# Substitutions in a minibinder against a bacterial DUF4129 domain-containing protein

Target sequence: MWILTTIGFFSIVQKPRQSGLTIRSRVATDLDRLRTTYLPTLSATVAGAGTDYPYRATVGREEFALALAQIARDITYANFKGEVARRHGHERERTYSKVWGVLQELEGGSS

Starting binder sequence: MSDEEIIEKMMKEMPEVFKKKVPPGTSKDDIFDIVMDYLLEKYGKEIFDRLGQPVMERSNPLMAEYVKRNQ

Predicted structure:
Amino acid sequence: MWILTTIGFFSIVQKPRQSGLTIRSRVATDLDRLRTTYLPTLSATVAGAGTDYPYRATVGREEFALALAQIARDITYANFKGEVARRHGHERERTYSKVWGVLQELEGGSS
Amino acid sequence: MSDEEIIEKMMKEMPEVFKKKVPPGTSKDDIFDIVMDYLLEKYGKEIFDRLGQPVMERSNPLMAEYVKRNQ
């Protein structure tokens, strides 16, 4: 799973033989915000040079599911990119706007 | 047991972890997560949160060597 939220961008997978989930980020502070705002049981962040996602932590499946529910309950903004700009600045907003632009390709391809 | 002694124990365990838990052809990216899961499961969250980063840093060249030898 990939999620873009007002607290960060995350990749979530279950590795072979893992009982829980691995949450991965491009930016260490994204995992720190996730831990402090929604997932106090998230492990400390481990940095791995030469890996696809440089920052990783682990968490239980149920705890992650509850955090997603709470992130959804906390949606109070009318415009996602505007809220990202308010919280994290225009550089992060510009990056997410490029993702939005790439995803417009879905309009022409899947039907 | 001091933190350094625990780290040394974790490092001594790495060859057996690779042998038992890492199939041939496993990517370095997947080996990295297998080792994280091993440390968390065996030592628990408190020790992993404190010592995981230094152990993973010290293990990185061992993981790279394992991939090279087991391609």
């Amino acid at each position: 799973m990939w999620i873009l939220t007002t607290i960060g961008f995350f990749s979530i997978v279950q590795k072979p033989r893992q009982s829980g989930l691995t949450i991965r980020s491009r930016v260490a502070t994204d995992l720190d915000r996730l831990r402090t705002t929604y997932l106090p049981t998230l492990s400390a962040t481990v940095a791995g040079a030469g890996t696809d996602y440089p920052y990783r932590a682990t968490v239980g499946r149920e705890e992650f599911a509850l955090a997603l529910a709470q992130i959804a309950r906390d949606i109070t903004y009318a415009n996602f990119k505007g809220e990202v700009a308010r919280r994290h600045g225009h550089e992060r907003e510009r990056t997410y706007s490029k993702v939005w632009g790439v995803l417009q390709e879905l309009e022409g391809g899947s039907s | 047991m001091s933190d350094e002694e625990i780290i040394e124990k974790m490092m001594k365990e790495m060859p057996e972890v690779f042998k038992k838990k890492v199939p041939p052809g496993t990517s370095k990216d997947d080996i990295f997560d297998i080792v994280m899961d091993y440390l968390l499961e065996k030592y628990g969250k408190e020790i992993f949160d404190r010592l995981g980063q230094p152990v993973m840093e010290r293990s990185n060249p061992l993981m790279a060597e394992y991939v090279k030898r087991n391609q």

All structures and binding effects here are computed rather than measured, and may be mistaken.

## The binder's three helices

Q: True or false: the M36E variant is predicted to bind less tightly than the starting design.

A: True, far less tightly. M36, in binder helix 2, rests against the target's V46, R56 and A57. With glutamate, no reliable complex emerges, probably because burying a charge beside V46 is costly. The starting design remains the template, the best design so far.

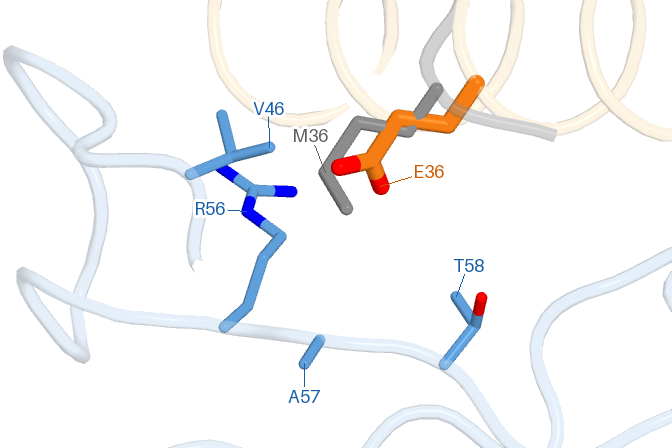
M36E beside target V46, R56, A57 and T58, with the old side chain gray, the new one orange and target residues blue. Each close-up shows one of several predicted models, with close polar atoms joined by dashes; some don't hold up in repeat predictions, and the text doesn't count them.

Q: If the M10I variant were made, would it be expected to lose grip?

A: No, its predicted grip tightens, and it becomes the template. Neither residue at this helix 1 position steadily touches the target. Elsewhere, binder L40 gains contact with target T58, and binder D29 meets target T51 while losing its salt bridge to K15. The benefit may come indirectly, through helix packing.

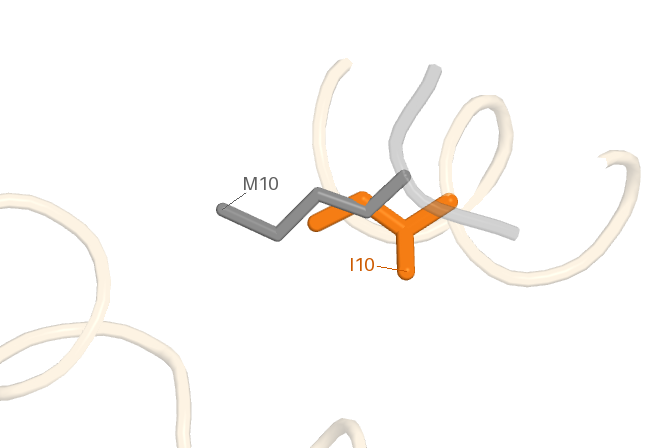
M10I, with no target residue near enough to draw.

Q: Up, down or flat: how does G52W affect predicted binding?

A: Sharply down. G52, in helix 3, only grazes target V46, and the tryptophan variant finds no convincing placement. There is probably no room for its large ring.

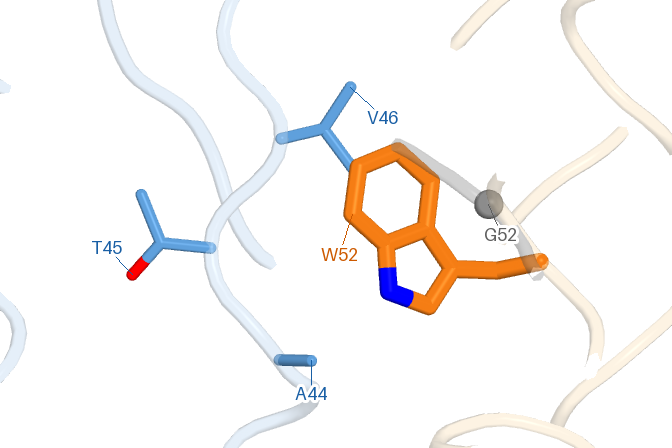
G52W beside target A44, T45 and V46.

Q: Could you advise whether F48K weakens or strengthens the modelled grip?

A: It weakens it greatly. F48, in helix 3, lies against target S43 and V46, whereas lysine leaves the binding mode uncertain. A flexible, charged chain seems a poor replacement for a ring covering valine.

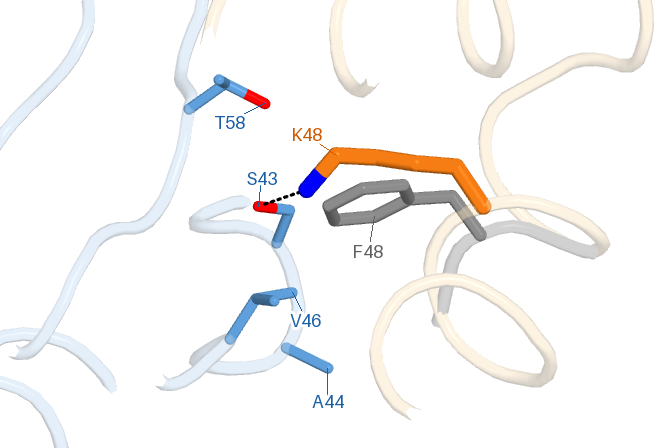
F48K beside target S43, A44, V46 and T58.

Q: Is N60V an upgrade over the template for predicted binding?

A: No, it is a downgrade. N60, in helix 3, hydrogen-bonds to the backbone of target A49. Valine's side chain cannot do so and makes no lasting contact, which likely explains the loss. Binder M36 also parts from target A57.

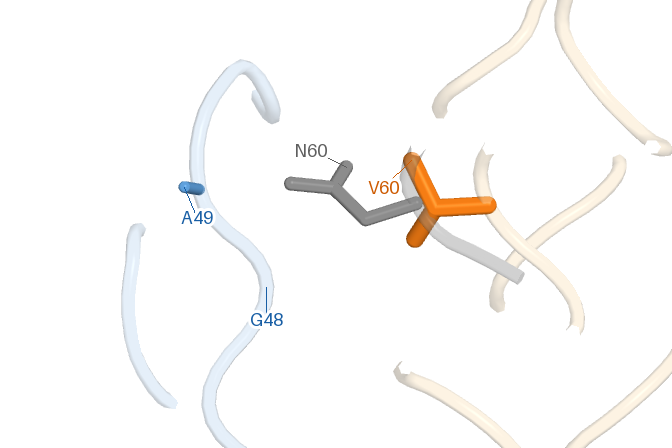
N60V beside target G48 and A49.

## Helix 2 and the target's loops

Q: Might the D37L variant be expected to bind more poorly?

A: No, better binding is predicted, and it becomes the template. D37, in helix 2, only brushes target Q18, while leucine settles against both K15 and Q18, perhaps using the carbon stretches of their side chains. Binder M36 trades contact with target R56 and A57 for T58.

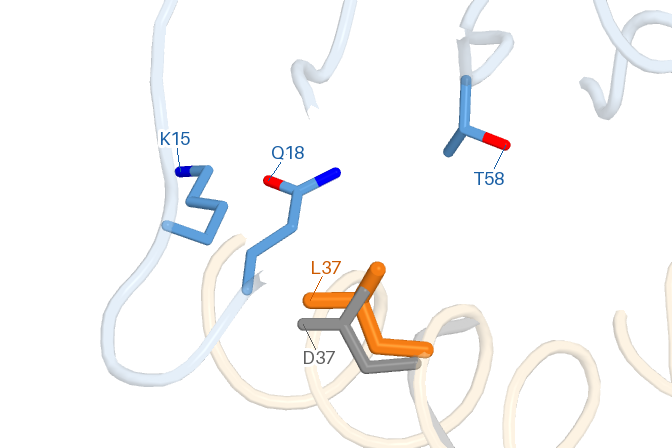
D37L beside target K15, Q18 and T58.

Q: True or false: the variant with D29K, F32Q and L40Y is predicted to bind less tightly than the template.

A: True, by a wide margin. In the template, D29 forms a salt bridge with target R56 and hydrogen-bonds to the backbone of T51 and D52. Binder F32 covers target V46 through A49 and R56, and binder L40 meets target T58. The variant has no dependable pose. Charge reversal near R56 and loss of the ring are plausible causes, but neither is isolated.

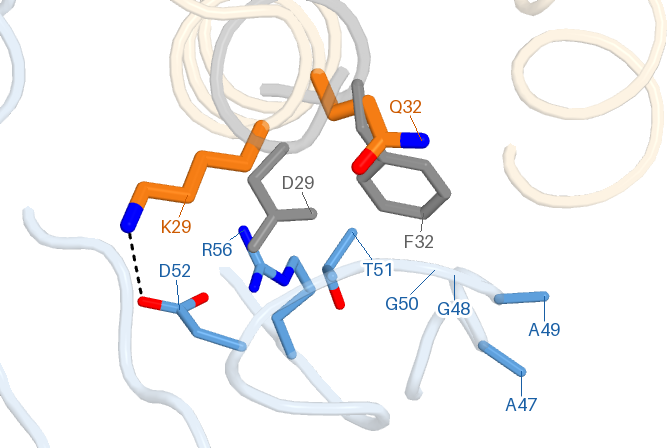
D29K and F32Q beside target A47 through D52 and R56.

Q: If the Q53N variant were made, would its grip be expected to loosen?

A: Yes, a looser grip is predicted. Q53, in helix 3, touches target A47 and hydrogen-bonds to its backbone. Asparagine keeps the bond but leans on target V46 instead, so the longer glutamine may fit this loop better.

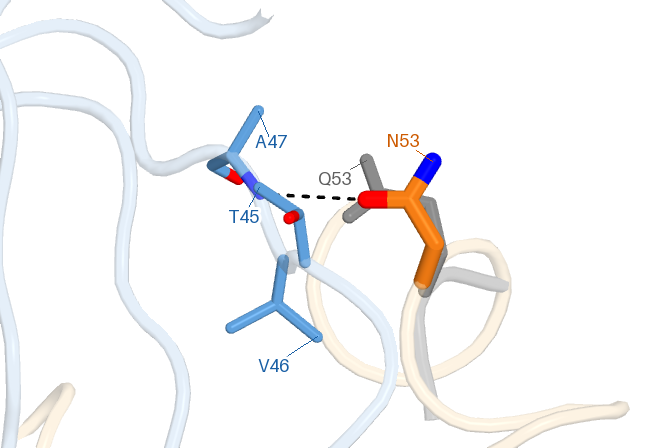
Q53N beside target T45, V46 and A47.

Q: Up, down or flat: where do L40K, E41R and Q53I together take predicted binding?

A: Far down. In the template, L40 touches target T58, E41 skims target R17, and Q53 bonds to target A47. The variant cannot be placed reliably. It removes a hydrogen-bonding amide and adds positive charge near an arginine, but the blame cannot be divided.

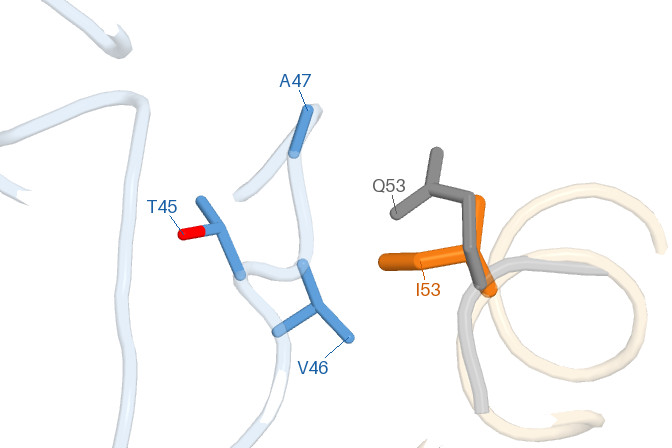
Q53I, laid onto the template's pose, beside target T45, V46 and A47.

Q: Does F32Y weaken or strengthen the computed grip?

A: It weakens it severely. F32 nestles against target V46 through A49 and R56, and with tyrosine no clear complex forms in the model. The only addition is a hydroxyl, so the site may lack space or a bonding partner for it.

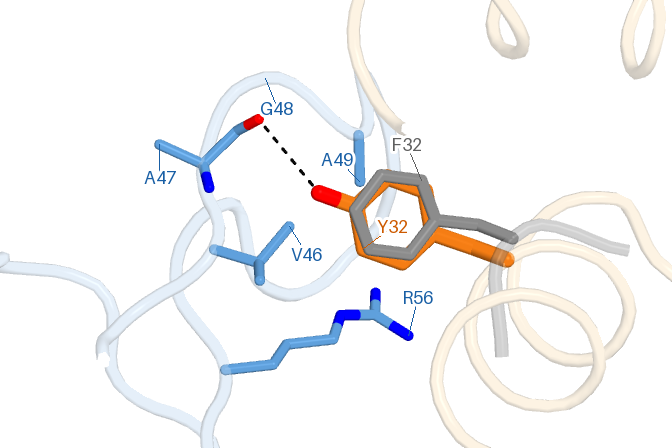
F32Y beside target V46 through A49 and R56.

## Around the target's K15 and R56

Q: Is D33M a predicted upgrade for binding?

A: No, it is a large downgrade. D33, in helix 2, forms salt bridges with both target K15 and R56. Neutral methionine can make neither, which probably explains why the variant has no settled position.

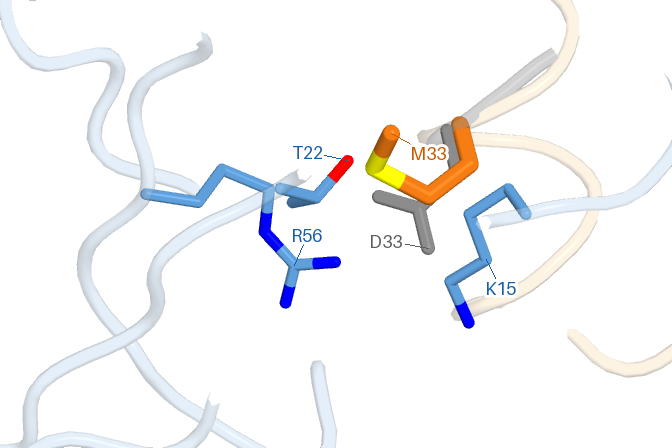
D33M beside target K15, T22 and R56.

Q: Might a variant combining D29T, D30F and F48E be expected to bind more poorly?

A: Yes, much poorer binding is expected. In the template, D29 and D30 pair with target R56 and K15 respectively, and F48 covers target S43 and V46. The variant yields no trustworthy pose, and any of these replacements could contribute.

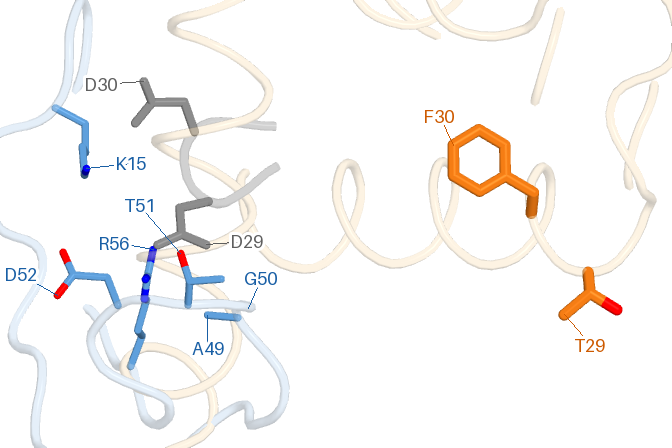
D29T and D30F, laid onto the template's pose, beside target K15, A49 through D52 and R56.

Q: True or false: D29E, E41Y and Q53G together lower predicted affinity.

A: True, and steeply. The template's D29 engages target T51, D52 and R56, its E41 grazes target R17, and its Q53 bonds to target A47. The variant's placement is uncertain. Glutamate keeps the charge but may reach too far, and glycine may destabilize helix 3, though neither is tested alone.

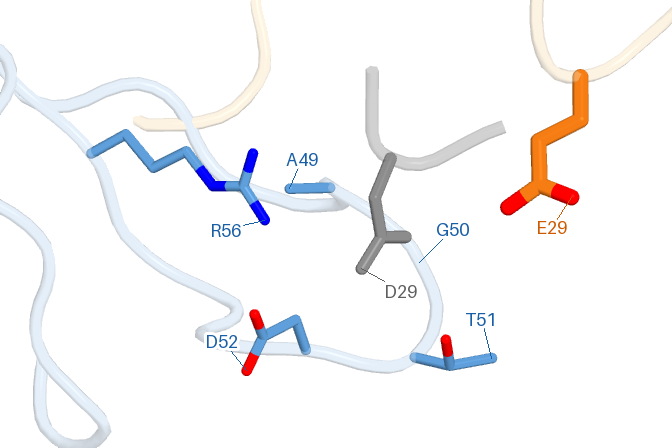
D29E, laid onto the template's pose, beside target A49 through D52 and R56.

## The target's V46 patch and its surroundings

Q: If the F48S variant were made, would it be expected to lose grip?

A: Yes, its modelled grip loosens greatly. Serine loses the ring's contacts with target S43 and V46. Binder P23, D29 and D33 gain contacts with target R17, R24 and T22 respectively, apparently without compensating. Like F48K, this suggests that position 48 needs nonpolar bulk.

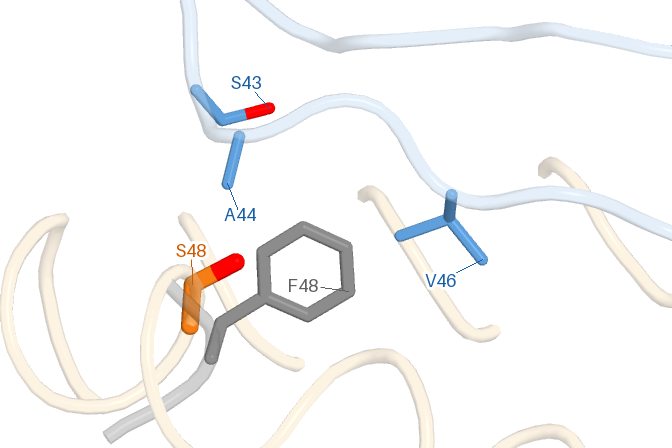
F48S beside target S43, A44 and V46.

Q: Up, down or flat: how does the variant with M36L, L37D and E57N affect predicted binding?

A: Up, and it becomes the template. L36 stays on target V46 and touches R56 in place of T58. The restored D37 meets target Q18 but lacks leucine's contact with K15. Position 57, in helix 3, has no steady contact either way. Binder K28 and F32 also reach target T51, and binder E41 hydrogen-bonds to target S19. No single substitution can take the credit.

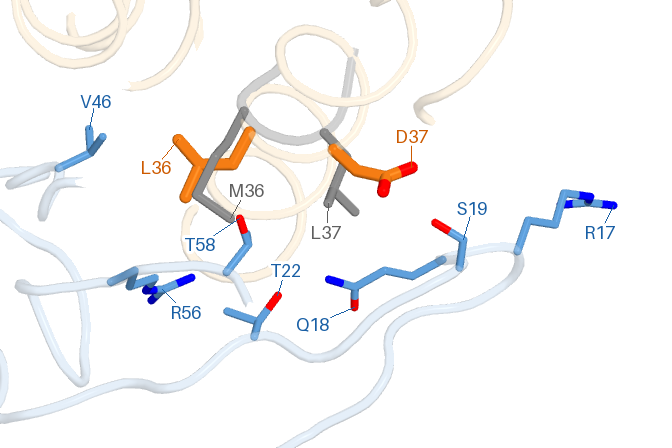
M36L and L37D beside target residues including Q18, S19, V46, R56 and T58.

Q: Could you say whether M56W weakens or strengthens the predicted grip?

A: It weakens it greatly. M56, in helix 3, touches target V46, and tryptophan adds A47 and G48. However, binder K28 and N60 lose their hydrogen bonds to the target's A49 backbone, and binder E41 loses its bond to target S19. The larger ring may wedge the surfaces apart.

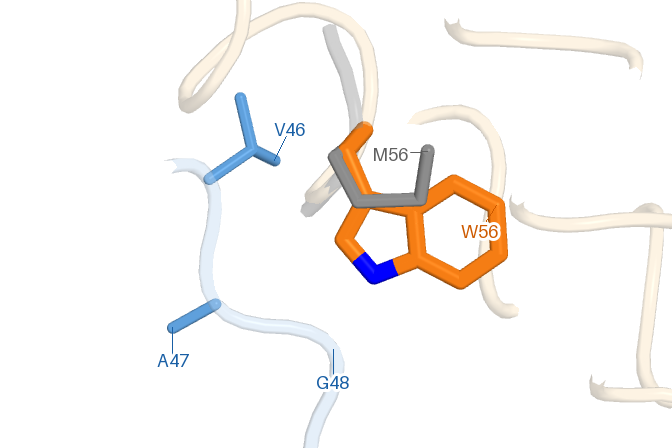
M56W beside target V46, A47 and G48.

Q: Is K45L an upgrade over the template in the predictions?

A: No, it is a major downgrade. K45, in helix 3, rests on target T41, while leucine only skims S43 and T58. Binder E41 also loses its bond to target S19. Lysine's reach may matter, though these changes hardly explain so large a drop.

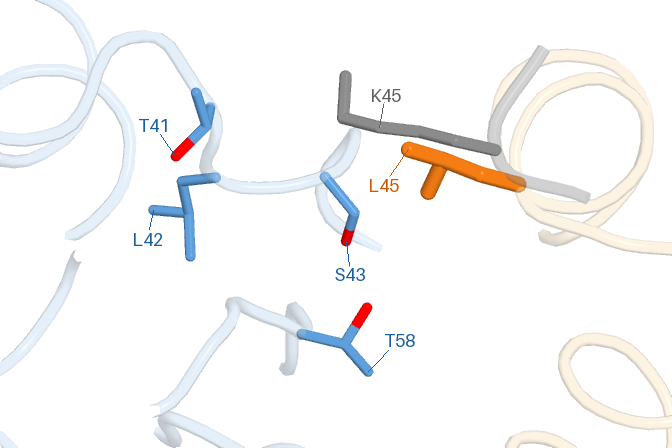
K45L beside target T41, L42, S43 and T58.

Q: Might the D30G variant be expected to bind more poorly?

A: Yes, far poorer binding is expected. D30's salt bridge to target K15 disappears, and glycine makes no stable contact. Binder K28, E41 and N60 also lose contacts with target T51, S19 and A49 respectively, perhaps because glycine makes helix 2 more flexible.

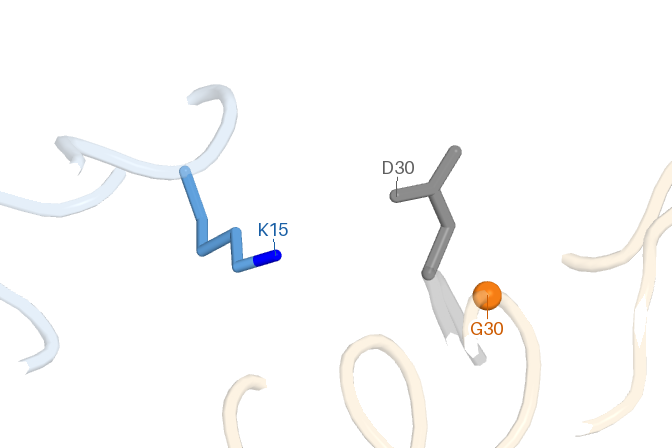
D30G beside target K15.

## The whole interface

The best design carries M10I, M36L and E57N, with position 37 back to aspartate. It has a confidently modelled interface and is predicted to bind far better than the start.

Final binder sequence: MSDEEIIEKIMKEMPEVFKKKVPPGTSKDDIFDIVLDYLLEKYGKEIFDRLGQPVMNRSNPLMAEYVKRNQ

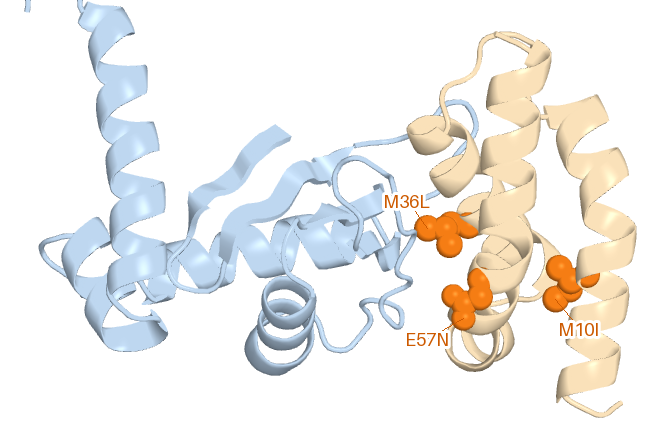
The final complex, with the target pale blue, the binder pale orange and side chains that differ from the start as orange spheres.

The predictions favor nonpolar side chains around target V46: phenylalanine at binder positions 32 and 48, leucine or methionine at 36, and methionine at 56. They also favor aspartates at 29, 30 and 33, facing the target's positive K15 and R56.

Binder K28, D49, Q53 and N60 supply hydrogen bonds to the target's loop backbone at A44, A47 and A49. Lysine is preferred over leucine at 45, and isoleucine over methionine at 10, outside the contact surface.

The predictions argue against charge at 36 or 48, a small polar residue at 48, an added hydroxyl at 32, tryptophan at 52 or 56, and removal of the acids at 30 or 33. They also disfavor shortening the amide side chain at 53 or replacing the one at 60 with valine.